Designing a nanobody against a DUF484 family protein

The target was a DUF484 family protein from Gammaproteobacteria, possibly a single domain of a larger protein. The site was a mostly helical surface, bordered by a strand and loops.

Target sequence: MSNETSAAENIPEATGSGVTAEQVAAFLGANPDFFLDHQELLADLTLPHQSGEAVSLLERQVSVLRERSLHVNTKLGNLLENASKNDQLFEVTRTLVLTLLGAETVEQLAVAVCGTLLRQESVDACKLLLNDSRHSDSTDNLTVDANLDTIFAEVFRLQHTHCGQPEQEQMEILFGAKASDIKSTALCPILANGTPLGILAIGSEQSNYFNVNLDTLFLDFIGHVIAAALEGKLSR

Starting nanobody (VHH): QVQLVESGGGLVQVGGSLRLSCVVSGSLFGFAVIGWYRQAPGKRREMVADILNEANIRYAGSVKGRFTISRDNAKKTSYLQMNNVKPEDTGVYYCRLEQSPGYWGQGTQVTVSS

The predicted pose of the binder on its target:
Amino acid sequence: MSNETSAAENIPEATGSGVTAEQVAAFLGANPDFFLDHQELLADLTLPHQSGEAVSLLERQVSVLRERSLHVNTKLGNLLENASKNDQLFEVTRTLVLTLLGAETVEQLAVAVCGTLLRQESVDACKLLLNDSRHSDSTDNLTVDANLDTIFAEVFRLQHTHCGQPEQEQMEILFGAKASDIKSTALCPILANGTPLGILAIGSEQSNYFNVNLDTLFLDFIGHVIAAALEGKLSR
Amino acid sequence: QVQLVESGGGLVQVGGSLRLSCVVSGSLFGFAVIGWYRQAPGKRREMVADILNEANIRYAGSVKGRFTISRDNAKKTSYLQMNNVKPEDTGVYYCRLEQSPGYWGQGTQVTVSS
């Protein structure tokens, strides 16, 4: 022990322990190599000693190494959690794309995509909007408007998902009767070789929800899948 | 018009099993996410499970391992198999078509007794 018996009663009083300080001292005295075989116990012990105001370099090194070990373990935990979240997103994405590949109509695409996005907590609205007059029917998850490329020109220019609060006129086109309840939006432009095909829009009743919580890579990828489907047999 | 009709609710003893059904009208059933929710007396409606397809299913932690969600696209029906039920599973069970706005059924009562 690094300390004399000044910590003699430092063995916590534990009801039912039955172990005395004398027994511990005798055991350690008879087993001088005990801590060589129990290094993890030694690392967990608190070994107070009285160095006055002087702090040995060894004590500083041990403290620094313990801090670094905790920091590394925290970072490892965060990396493993992030990896697990990425695996979940990949599986959701993979199975969604397989469903979209089976779609025969744009409405089937819209229902599958929006149903998946509405699973997210605080995603309160989702619409697929088409820039095409040939699909005149609108449904709960699908809107058709021939002027989207003009009305949302700034969205199509950026060519990736972006978050913001559109003008009131734009909000009414995106979400209809629900527009007044939506406080934050994410808009994914759907483009085929630069040609505006439509918009995938999601909305939340919470302000700034998407600036913090949105994985835009997921939406951009889904937007590309929708674009490919629309240029294929669905738009014909 | 989309309509959802739940059935199969009733009284079940603790540790028993019950199978709920939800019949959905509409040609989009095969592409829709179908959710099951429950509402205990005096509590908010909570998600129990949802399904897009057999490889894309979610469960609430409180029911994982005990409940199984499935769907039969030919019958336009979703099933919730409830095994090893507990008293806290008591409530009205609703199916929902996950859309905006969502479509709800009228609910079916499940009561777990000792």

Residues are numbered sequentially along each chain, without an antibody numbering scheme. Every structure and outcome here was computed, and none rests on a binding measurement.

At the start, the binder's CDR1 loop laid L28, F31 and V33 along the target between T99 and G115. In CDR2, L52 met target L96 and T99, while D50, N56 and R58 gathered around target R119. CDR3 reached toward the target loop holding D140 and N141. Each variant was made from the best design so far, called the working design, and compared with it.

Variant 1. The swaps L28I and A32Y were made together in CDR1. L28 had rested against target E107, Q108 and V111, and A32 had only grazed V111. The variant ranked far worse and was dropped. It could not be placed reliably on the target, so its contacts were unknown. A tyrosine may have been too large for the space an alanine had occupied, although the two effects were not separated here.

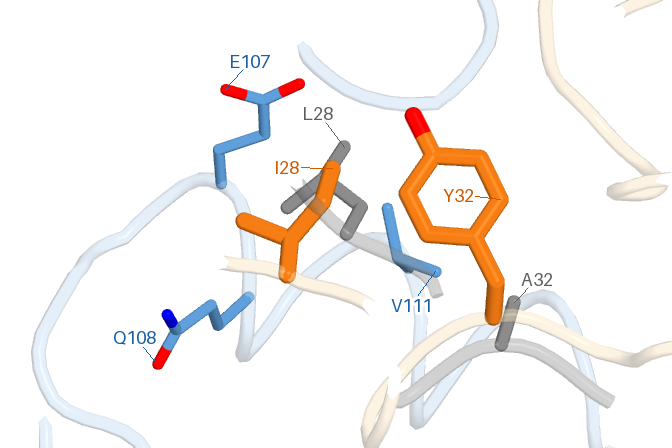
L28I and A32Y beside target E107, Q108 and V111, with old side chains in gray, new ones in orange and target residues in blue. Each close-up shows one of several predicted models, with close polar atoms joined by dashes; the text follows the consensus of the predictions, so the two can differ.

Variant 2. R58N replaced a CDR2 arginine that lay against target R119, bringing like charges close together. The swap was predicted to be harmless but brought no gain, so R58 stayed. N58 only brushed R119, and binder Q99 lost its hydrogen bond to target N141. Relief from charge repulsion may have been offset by the lost contacts.

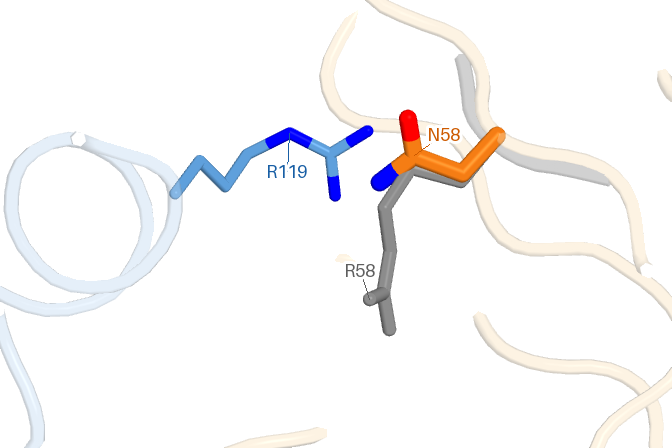
R58N near target R119, with the old binder laid onto the new pose.

Variant 3. L52Y put a tyrosine in place of the CDR2 leucine that sat on target L96 and T99. The modelled interaction got much weaker, and the swap was rejected. No dependable pose emerged. One plausible reading is that this partly nonpolar patch had no room or partner for the hydroxyl at the tip of the ring.

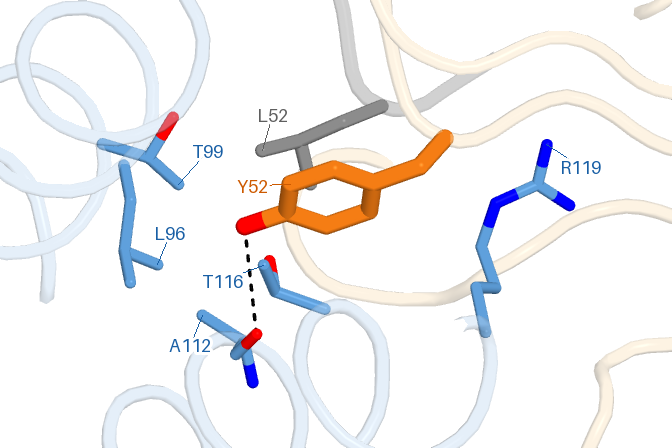
L52Y among target L96, T99, A112, T116 and R119.

Variant 4. This variant combined F31N, V33H, D50W and R58E. F31 had covered target T99, G102, A103, Q108 and A112, and V33 had touched target G115. D50 and R58 had both leaned on target R119, with D50 forming a salt bridge. The set was predicted to be very harmful and was discarded. Its position on the target was uncertain. Removing a broadly packed ring and a salt bridge together probably cost too much, but no single swap could be blamed.

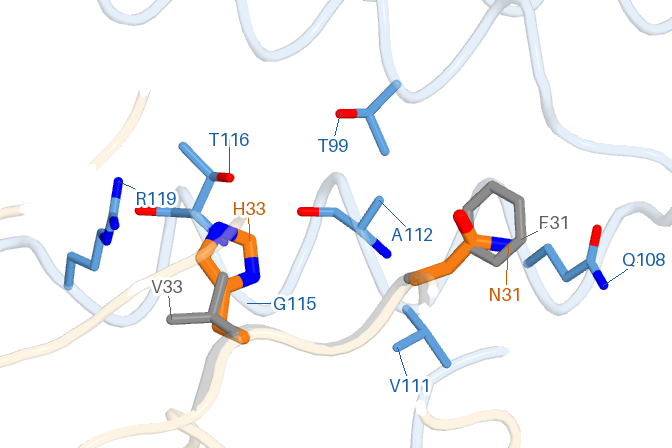
F31N and V33H near target T99, Q108, A112, G115 and R119, with the variant laid onto the earlier design's pose.

Variant 5. In CDR3, Y103N shortened a side chain that had touched target D140 and hydrogen-bonded to it. The variant ranked better and became the working design. N103 made no lasting contact with the target, and the hydrogen bond from binder Q99 to target N141 disappeared. These losses do not explain the gain, but they show that a residue with a modelled hydrogen bond can be dispensable.

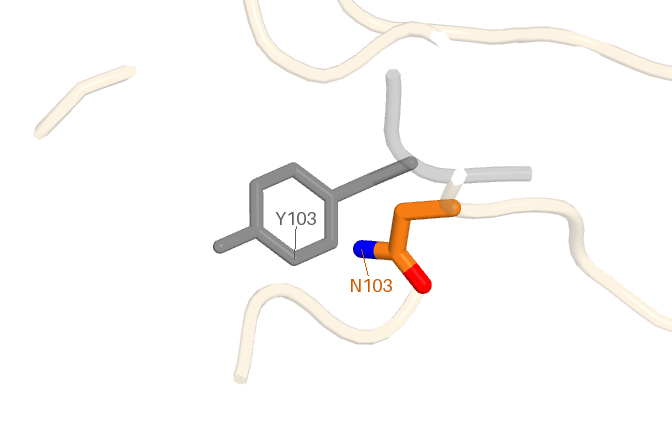
Y103N, with the old binder laid onto the new pose and no target residue near enough to draw.

Variant 6. I57L moved the branch point of a CDR2 side chain that made only glancing contact with target R119. The ranking was essentially unchanged, and I57 was retained. Leucine touched R119 just as lightly, which suggests that the interface had little means of telling the two isomers apart.

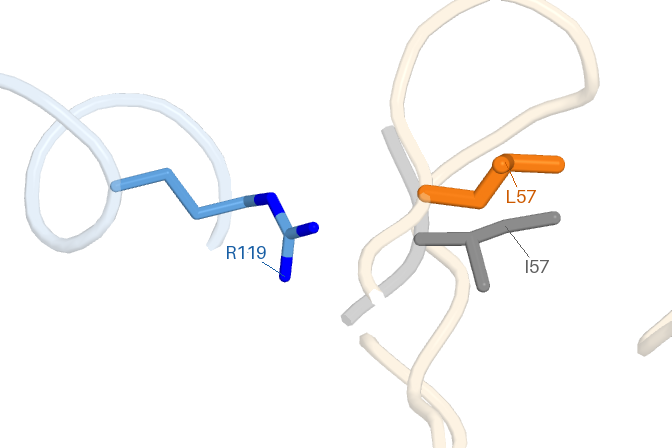
I57L next to target R119.

Variant 7. L28I was now made alone, at the leucine that contacted target E107, Q108 and V111. The result was expected to be a weaker binder and was set aside. I28 kept E107 and V111 but no longer reached Q108, perhaps because branching nearer the backbone fitted this surface less well. The penalty was milder than in variant 1, hinting that A32Y had added to the damage there.

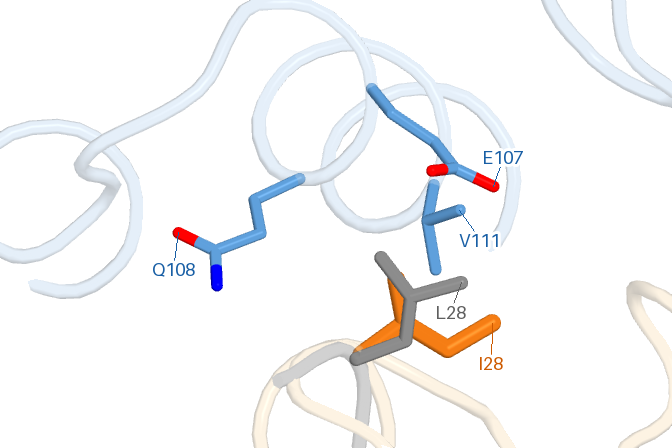
L28I against target E107, Q108 and V111.

Variant 8. D50Y was paired with S100H. D50 had formed the salt bridge to target R119, while S100 had scarcely reached target D140. The pair ranked far worse, and neither swap was kept. In a shifted pose, Y50 lay against R119 and H100 hydrogen-bonded to D140. Binder Y37 gained a hydrogen bond to target R119, and binder L52 regained target L96 and T99. However, binder S27 lost its hydrogen bonding to target Q108, and F31 left target A112. The new contacts apparently could not repay the missing salt bridge and the loosened CDR1.

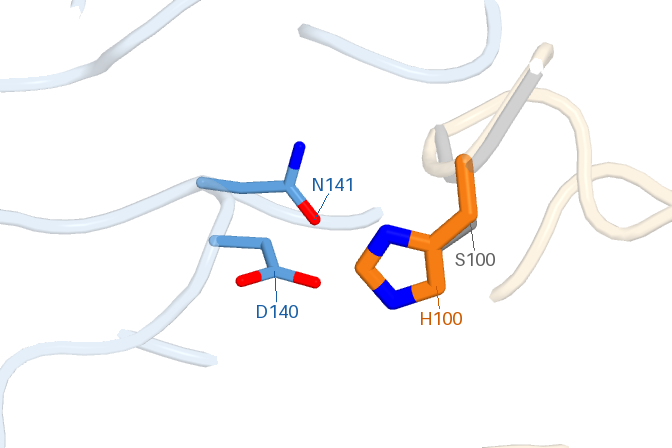
S100H near target D140 and N141, with the old binder laid onto the new pose.

Variant 9. The swaps L28I, L52F, E98F and P101D spanned all three loops. In the working design, L28 touched target E107, Q108 and V111, and L52 lay against target R119. E98 had no stable partner on the target, and P101 skimmed target D140. The modelled interaction got stronger, and all four swaps were carried forward. The pose shifted, with F52 settling on target T95, L96 and T99, and F98 on target G115, L118 and R119. Binder V33 also reached R119. The added nonpolar packing probably outweighed several apparent costs: I28 and S27 gave up packing and hydrogen bonding, respectively, with target Q108, F31 lost target A112, and D101 sat near the like charge of target D140. No swap could be credited individually, and L28I had been unfavorable alone.

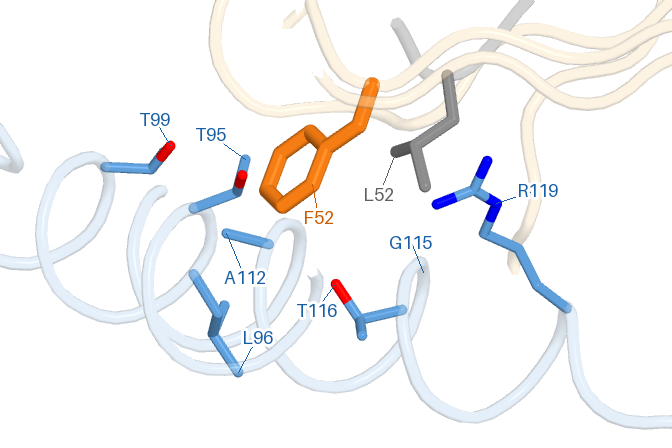
L52F surrounded by target residues including T95, L96, T99 and A112.

Variant 10. S27T, F31L, V33A and F52K were introduced together. S27 had lightly touched target Q108, and F31 had covered target T99, G102, A103 and Q108. V33 had met target G115 and R119, and F52 had lain on target T95, L96 and T99. This combination was predicted to be strongly harmful and was not adopted. The pose moved, leaving T27 without a steady partner, L31 with only Q108 and A33 with only R119. K52 made only faint contacts, and binder R58 came off R119, though D101 reached target A125. Smaller nonpolar side chains and a charge in place of a ring likely left the helical surface poorly covered.

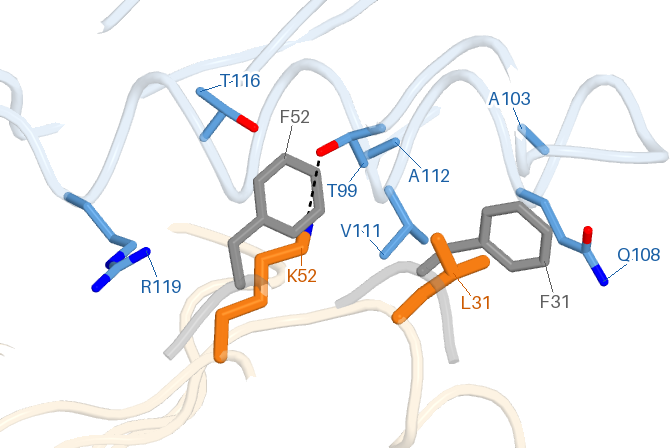
F31L and F52K with nearby target residues including T99, A103, Q108 and R119.

Variant 11. Here the swaps were V33Y, D50I, F98D and D101Q. V33 and F98 had both contacted target G115 and R119, with F98 also on L118. D50 had paired with target R119, and D101 had been close to target D140. The variant was expected to be a much weaker binder, so the working design stood. D98 took over the salt bridge to R119, which I50 hardly touched. Y33 spread over target G115, T116 and R119, and Q101 made a backbone hydrogen bond to D140. Binder S27 and Q99 gained hydrogen bonds too, but F52 lost target L96, and N56 and R58 lost their hydrogen bond and packing, respectively, with R119. New polar contacts seemingly could not replace the ring at 98 and the original arrangement around that arginine.

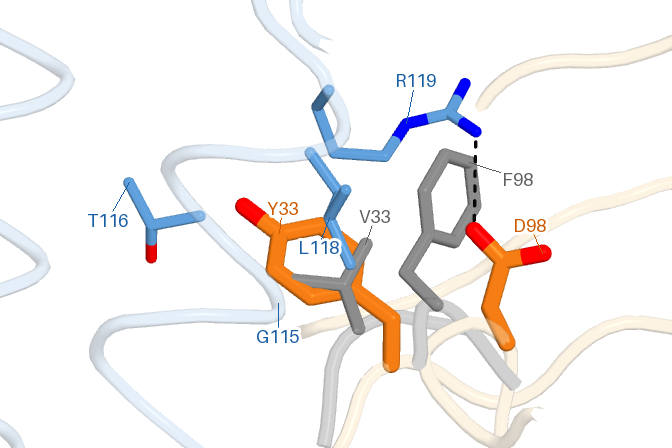
V33Y and F98D facing target G115, T116, L118 and R119.

Variant 12. N56S in CDR2 was combined with G102D in CDR3. N56 had touched target T95 and hydrogen-bonded to target R119, whereas binder G102 had no persistent contact. The pair was predicted to be helpful and entered the working design. S56 hydrogen-bonded to R119 through both backbone and side chain, and D102 just reached target K178. Binder F52 gained target A112, while F98 lost target G115. The shorter serine may have fitted more closely around R119, and the aspartate may have drawn some attraction from the lysine, but their shares could not be separated.

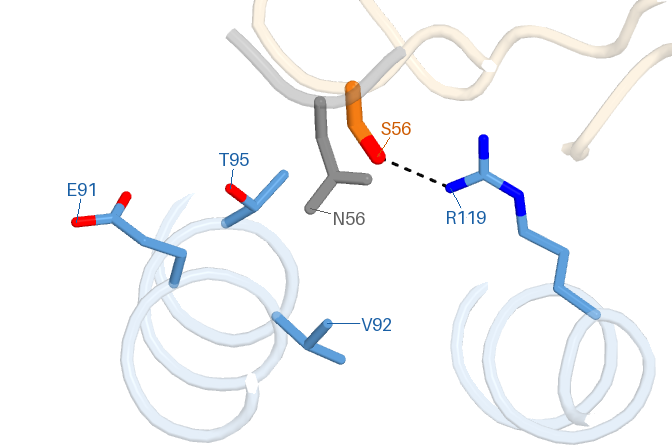
N56S near target E91, V92, T95 and R119.

Variant 13. F98D, made alone, replaced the CDR3 ring that rested on target L118 and R119. The variant ranked far worse, and F98 remained. D98 contacted target V111 and G115 and hydrogen-bonded to the G115 backbone, while binder Q99 moved onto L118. Binder S100 traded its hydrogen bonds with target C126 and K178 for bonding to target D140, and binder D102 approached that same negative residue. The phenylalanine probably both covered nonpolar surface and held CDR3 in a favorable position.

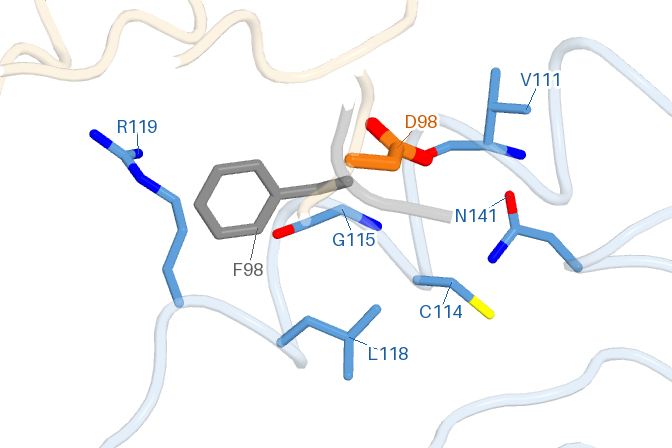
F98D among target residues including V111, G115, L118 and R119.

Variant 14. F31N and F52Y changed two binder rings at once. F31 had lain across target T99, G102, A103 and Q108, and F52 across target T95, L96, T99 and A112. The modelled interaction became far weaker, and both swaps were dropped. N31 retained only Q108, and Y52 only T99. Added polarity likely suited neither patch, in line with variants 3 and 4, although F31N was never tested alone.

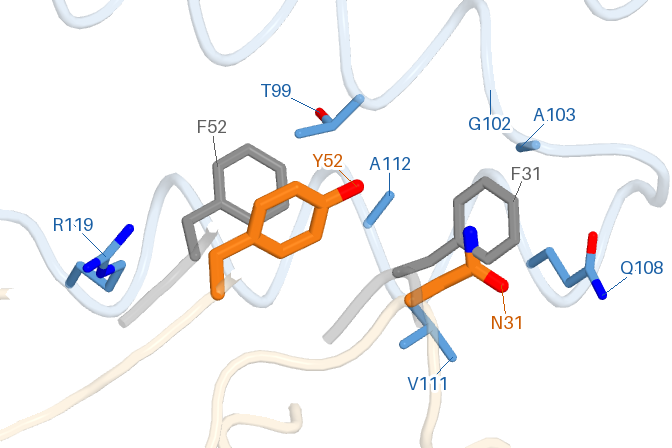
F31N and F52Y beside target residues including T99, G102, A103, Q108 and A112.

Variant 15. I28F was made with I57D. I28 had contacted target E107 and V111, and I57 had only brushed target R119. The variant ranked worse and was not kept. F28 added target Q108 to its contacts, while D57 stayed at the fringe of R119. The contacts offer no clear cause, though a bulky ring at 28 or a charge at 57 could have been unfavorable.

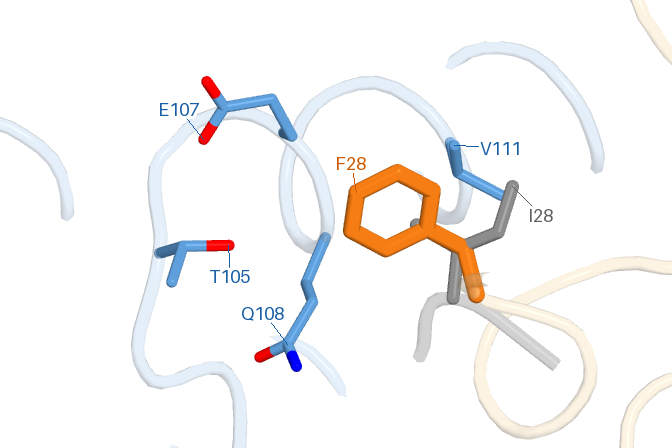
I28F near target T105, E107, Q108 and V111.

The best design overall was variant 12, which carried L28I, L52F, N56S, E98F, P101D, G102D and Y103N. It ranked far better than the starting nanobody, and its interface was predicted with confidence.

Final sequence: QVQLVESGGGLVQVGGSLRLSCVVSGSIFGFAVIGWYRQAPGKRREMVADIFNEASIRYAGSVKGRFTISRDNAKKTSYLQMNNVKPEDTGVYYCRLFQSDDNWGQGTQVTVSS

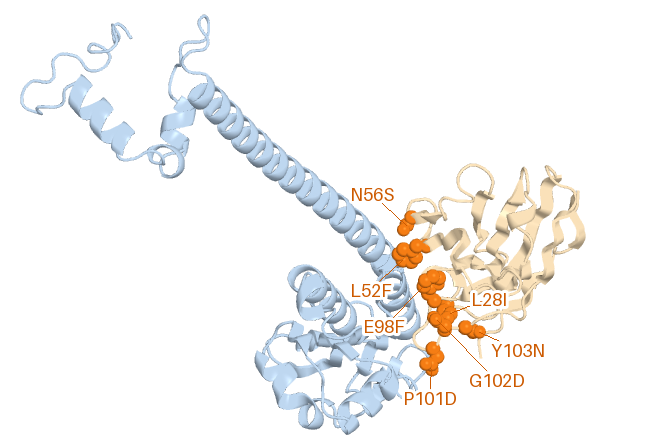
The whole final complex, with the target in pale blue, the binder in pale orange and the side chains that differ from the start as orange spheres.

Against this target, the predictions favored nonpolar cover for the helical surface, supplied by phenylalanines at binder positions 31, 52 and 98. F31 lay on target T99, G102, A103 and Q108, F52 on target T95, L96, T99 and A112, and F98 on target L118 and R119. Modest aliphatic side chains at binder positions 28 and 33 completed that cover. Leucine was preferred at 28 in the only direct comparison, even though the best design carried isoleucine.

The predictions also favored a polar cluster around target R119, with an aspartate at binder position 50 for the salt bridge and a small hydrogen-bonding serine at 56. In CDR3, binder S100 hydrogen-bonded to target C126 and K178, and asparagine was preferred to tyrosine at 103. Binder positions 57 and 58 tolerated leucine and asparagine, respectively.

The clearest things to avoid were tyrosine at binder position 52 and aspartate at 98, each predicted to be very harmful alone. Every variant that replaced F31, V33 or D50 also ranked far worse, though always alongside other swaps. Extra hydrogen bonds elsewhere did not rescue variants that gave up the ring at 98 or the salt bridge from D50.